The target is the sulfurtransferase TusA from Alphaproteobacteria.

Target sequence: MADLEVDALGLLCPLPVLRLRKRMAPLPSGATVVLLADDPAAQIDVPHFCAEGGHEFLGVEGHAYSLRKG

Starting minibinder: SIREVIEMARELLPKVKALYEEKRARAKAETGGSPRLRRTVYPLGIMVSALKNMYAELVANFKGEADYKADEADLRTIASMIRVIAKIYAQQ

Predicted complex (target, then binder):
């Protein structure tokens, strides 16, 4: 039950993270976000995006990357 | 600029690819091509694919062939991703 779910299935690096950044921009701090991405590079890209943006990476299950906006 | 980010990807890709192929060949010789080989070189293979895809997306954007026009924040995000890959590569 995330506050936002971003569908990026079928997209390849860098597109999933670009979409994620834009879609979560208006959310308040503390909001939970799930990115759906089947690009293997998301394993590198999403944790890095969280670190750079001050977000908390909550983990991944299957294709669903969870984070909390900082 | 988008040209600078394209050059970052263009310069790094052959380096990461060469390292990936070197480690893959060495690991295969040591393991006989076992499933463990894939785990040993997995991050490098992902990095090669990511660089190829970022390069293609940047070029398409530069040529006006993408469905969207990358803005400055998009380019900073992509450049940051390339820099992370460069850092991982440098630690090998």

All structures and effects on binding described here are computed, not measured.

## Step 1: V84F

V84F on the binder raises predicted binding over the starting design. The valine, in helix 3, meets only target H48, whereas phenylalanine also reaches target I44. The larger ring probably helps by covering more nonpolar surface. This variant becomes the parent, the design on which further changes are made.

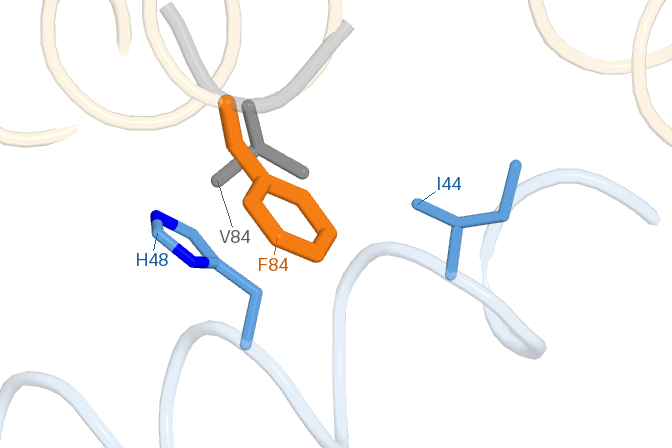
V84F beside target I44 and H48, with the old side chain in gray, the new one in orange and target residues in blue. The close-ups each come from a single predicted structure, whose polar contacts are dashed; only those that persist from model to model count as bonds in the text.

## Step 2: F84H/I85Y

Predicted affinity for the F84H/I85Y variant goes up. Histidine stays against target H48 but gives up I44. Next door in helix 3, where isoleucine had no stable contact, tyrosine covers target I44 and hydrogen-bonds to target D45. A ring tipped with a hydroxyl plausibly suits this mixed surface, although neither change is tested alone. Both are carried forward.

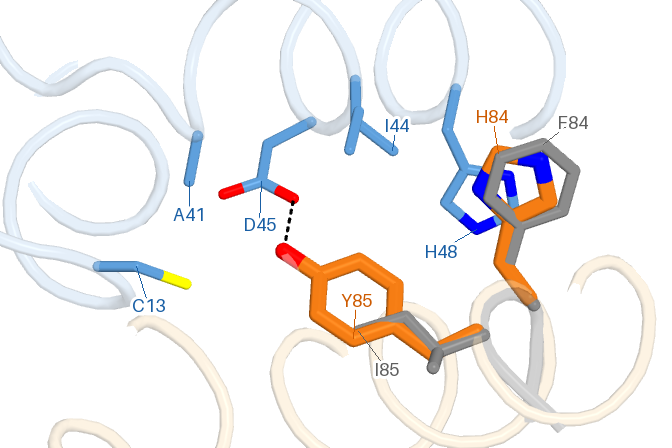
F84H/I85Y with target I44, D45 and H48.

## Step 3: M81V

M81V does essentially nothing to predicted binding. Methionine extends from helix 3 to target P14, V17 and D45, while the shorter valine only grazes the target. The long side chain therefore seems dispensable despite its contacts. The parent is retained.

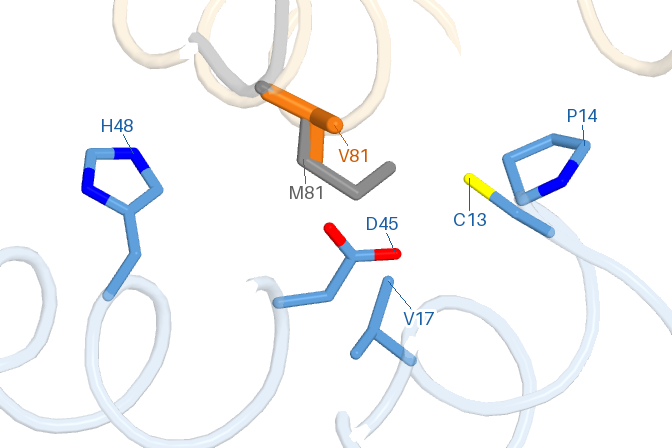
M81V among target P14, V17 and D45.

## Step 4: T77W

For T77W, modelled binding to the target is steady. Threonine in helix 3 touches target L18 and hydrogen-bonds to target R21; tryptophan instead lies against target R21, F49, E52 and G53. Elsewhere, polar contacts form with target K22, but binder S80 loses its hydrogen bond to target E52. The gains and losses may cancel, and the parent keeps threonine.

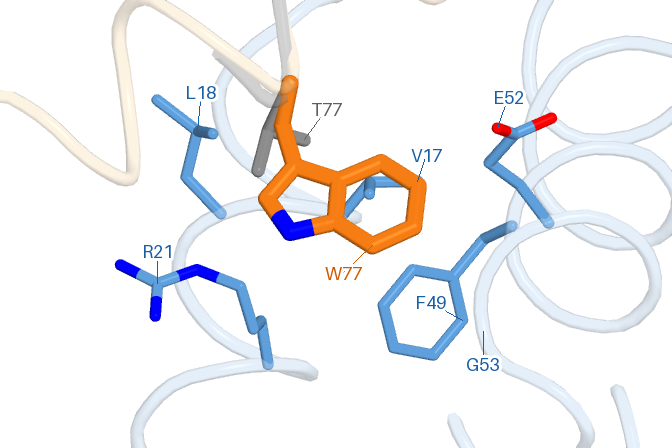
T77W with target L18, R21, F49 and E52.

## Step 5: N53I/M54F

Once N53I/M54F is made, the predicted interaction is severely weakened. In helix 2, position 53 loses its contact with target L12, and position 54 trades target C13 for L18 while keeping P14. Binder I46 and E57 also lose contacts, suggesting that the helix sits less well. The rigid ring, the loss of asparagine or both could be responsible, and the pair is discarded.

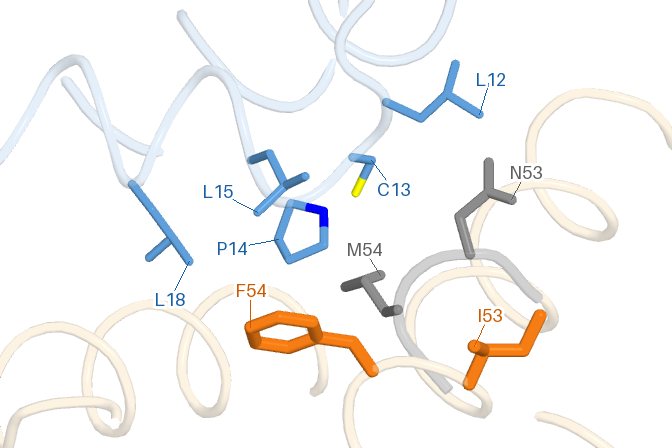
N53I/M54F near target L12, C13, P14 and L18.

## Step 6: I46T/H84L

I46T/H84L leaves predicted binding level with the parent. Threonine in helix 2, branched like isoleucine, still meets target P40, A41 and I44, and leucine in helix 3 takes over the contact with target H48. Both sites appear to tolerate a shift in polarity. Neither change is kept.

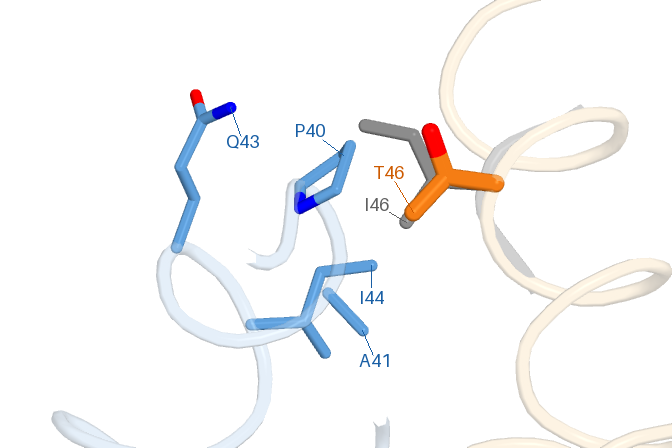
I46T against target P40, A41 and I44.

## Step 7: P43T/E57L

Predicted affinity rises for P43T/E57L. Proline 43 rests against target I44, which threonine only brushes, but removing a proline may favor a more regular helix 2. Farther along that helix, glutamate touches target P14 and L15; leucine touches only P14, yet may better suit its nonpolar ring. Binder Y42 also gains a hydrogen bond to target Q43, and binder Y68 gains contacts with target L18 and K22. The credit cannot be divided, and both changes enter the parent.

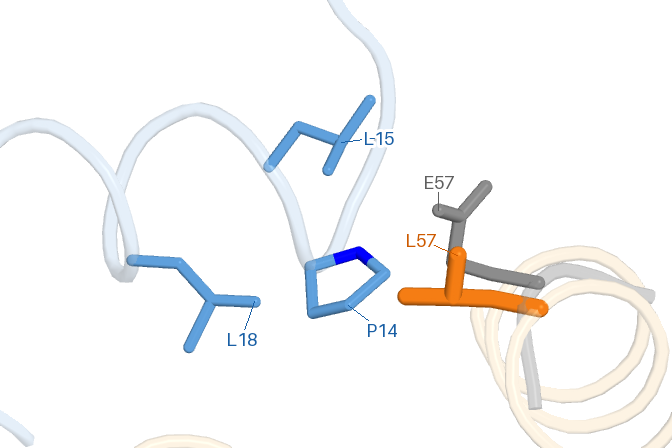
E57L near target P14, L15 and L18.

## Step 8: Y85F

Y85F has almost no effect on computed binding. Phenylalanine preserves the helix 3 contact with target I44 but lacks the hydroxyl that bonds to target D45. The ring thus seems to matter more than the hydrogen bond. Tyrosine stays in the parent.

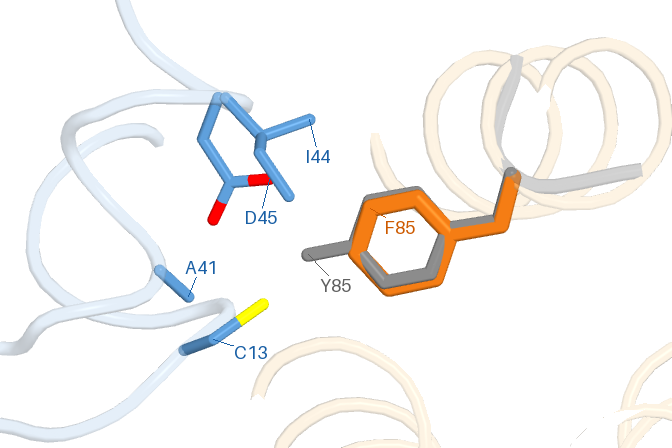
Y85F beside target I44 and D45.

## Step 9: Y42I/H84R

For Y42I/H84R, expected binding holds steady. Isoleucine in helix 2 loses the tyrosine's hydrogen bond to target Q43 and finds no lasting partner, while arginine in helix 3 maintains contact with target H48. This hydrogen bond also appears optional. The parent is unchanged.

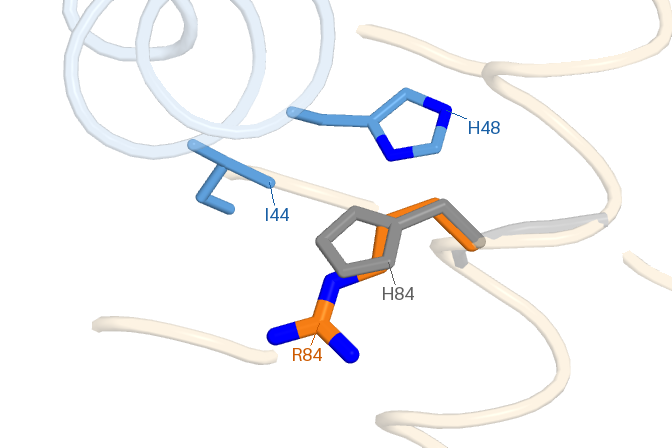
H84R with target I44 and H48.

## Step 10: A50Q

Once A50Q is made, the modelled interaction is far weaker. Alanine in helix 2 sits against target C13. Glutamine keeps that contact, reaches target A41 and hydrogen-bonds to target D39, but binder N53 comes away from target L12. A likely reading is that the space is too tight for a longer side chain, whatever contacts it adds. The change is rejected.

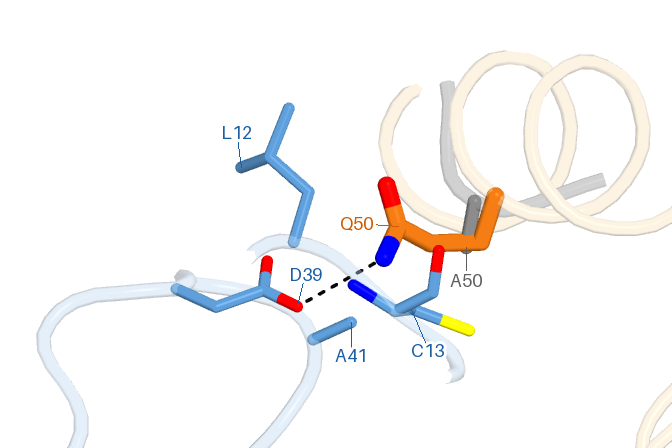
A50Q among target L12, C13, D39 and A41.

## Step 11: A50L/H84R

A50L/H84R sends predicted binding far below that of the parent. Leucine touches target C13 and A41, arginine remains against target H48, and binder I88 gains a contact with target I44 as binder I46 loses one. Because H84R is tolerated in step 9, leucine is the likelier cause. Polar and nonpolar replacements for alanine both fare badly, which points to size. Neither change is carried forward.

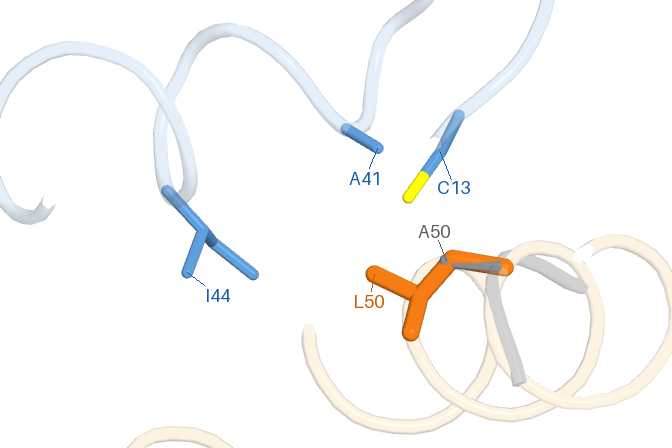
A50L near target C13, A41 and I44.

## Step 12: M54Y/Y85R

Predicted affinity for M54Y/Y85R drops sharply. Tyrosine keeps the methionine's contacts with target C13 and P14 and adds a hydrogen bond to target D45. Arginine forms a salt bridge with the same aspartate but no longer covers target I44, and binder A50 separates from target C13. Crowding by a ring at position 54 would agree with step 5, although the missing ring at 85 could also contribute. The parent stands.

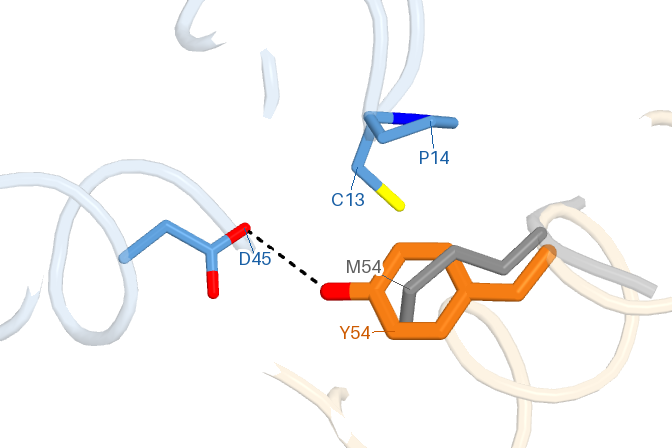
M54Y with target C13, P14 and D45.

## Step 13: D74E/M81I

D74E/M81I makes essentially no difference to modelled binding. In helix 3, glutamate retains target L18 and the salt bridge to target K22, but loses the bridge to R21. Isoleucine keeps target D45 and lets go of P14. As in step 3, position 81 accepts a shorter branched residue. The pair is not adopted.

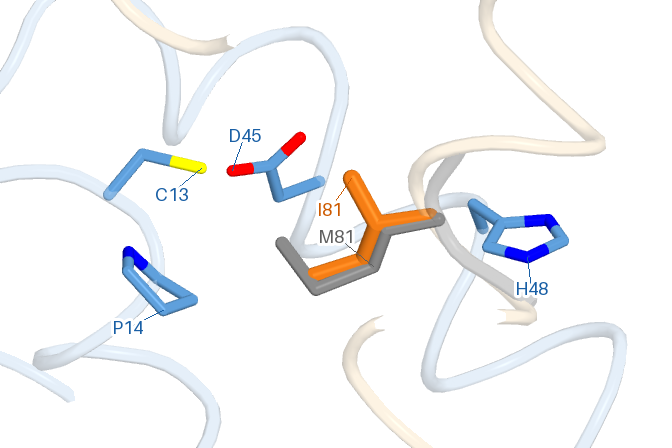
M81I near target P14 and D45.

## Step 14: I46V

For I46V, computed binding is about the same. Valine in helix 2 still meets target P40 and A41 but falls short of I44. That extra reach appears unnecessary, perhaps because binder Y85 also covers target I44. The parent keeps isoleucine.

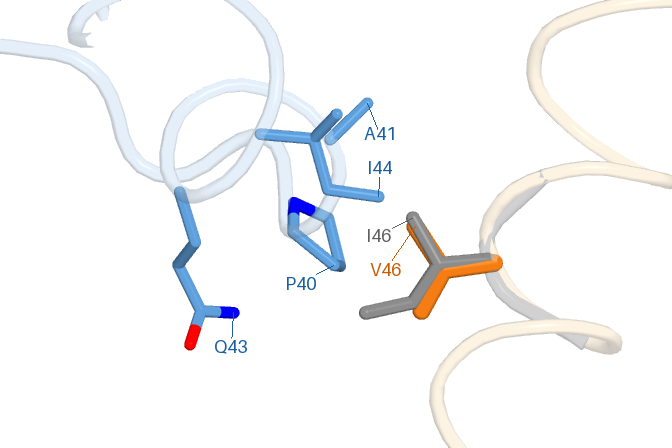
I46V beside target P40, A41 and I44.

## Step 15: A73Q

With A73Q in place, the predicted interaction is preserved. Alanine in helix 3 scarcely reaches target R21, whereas glutamine lies against it. The added contact brings no evident benefit, possibly because ordering a flexible side chain has a cost. Alanine is retained.

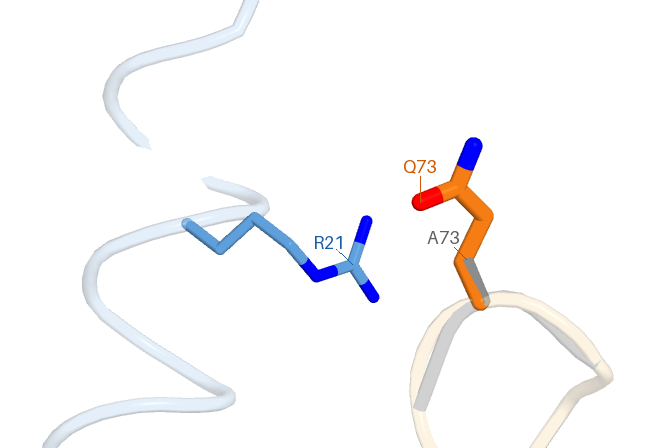
A73Q next to target R21.

## Step 16: R26E/T31G

R26E/T31G leaves expected binding flat. Binder position 26 is in helix 1 and position 31 is in a loop. Neither has a stable target contact before or after, which probably explains why a charge reversal and a lost side chain matter so little. Neither change is kept.

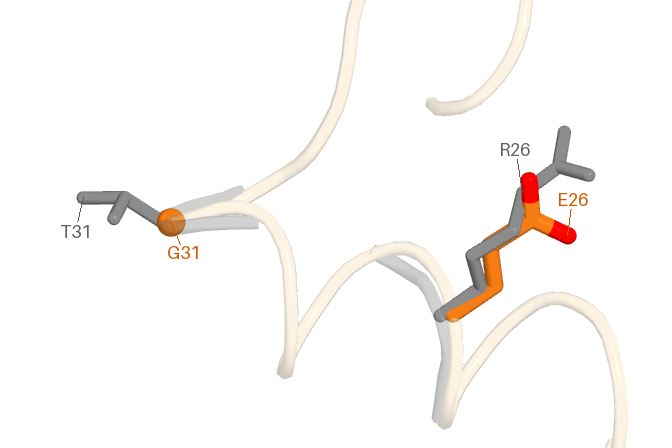
R26E/T31G on the binder, with no target residue close enough to show.

## Step 17: D74E

Predicted affinity for D74E alone stays the same. Aspartate in helix 3 touches target L18 and forms salt bridges with target R21 and K22; glutamate keeps only L18. Binder Y68 and D71 also lose their polar links to target K22, so this network seems to contribute little net strength. The parent is retained.

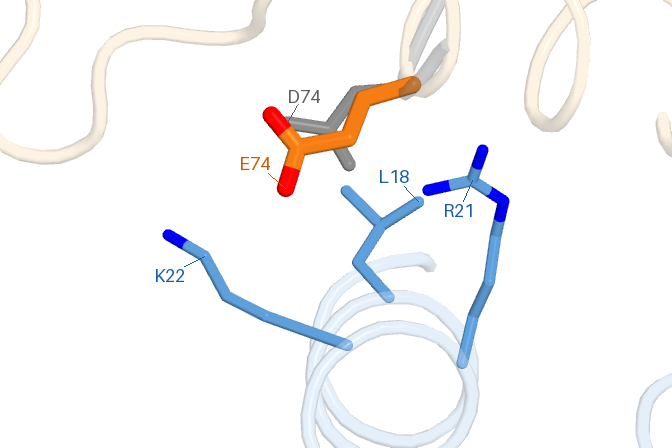
D74E with target L18, R21 and K22.

## What the target favors

The best design overall comes from step 7. It carries P43T/E57L/V84H/I85Y relative to the start and is predicted to bind far better, with a confidently modelled interface.

Final sequence: SIREVIEMARELLPKVKALYEEKRARAKAETGGSPRLRRTVYTLGIMVSALKNMYALLVANFKGEADYKADEADLRTIASMIRHYAKIYAQQ

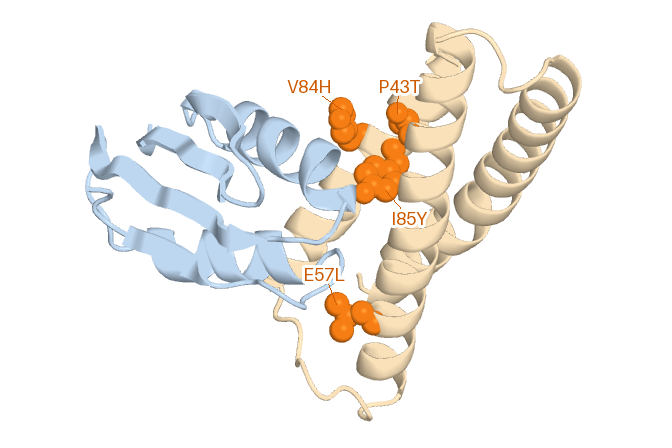
The final complex, with the target in pale blue, the binder in pale orange and side chains that differ from the start as orange spheres.

The predictions favor a close fit of binder helices 2 and 3 around target C13, P14, L18 and I44. Binder position 50 should stay small, as alanine, against target C13, and nearby binder N53 and M54 are best retained. An aromatic ring from binder position 85 appears to suit target I44, while binder position 84 accepts varied side chains against target H48. Binder T43 and L57 are favored as a pair. Binder I78 rests on target P14 and L18, but its preferences are untested.

Binder positions 46 and 81 tolerate smaller branched residues, and the individual polar bonds made by binder Y42, D74 and Y85 seem optional. The changes to avoid are larger side chains at position 50 and, less certainly, aromatic rings at 54, where even variants that gain a hydrogen bond are predicted to bind much more weakly.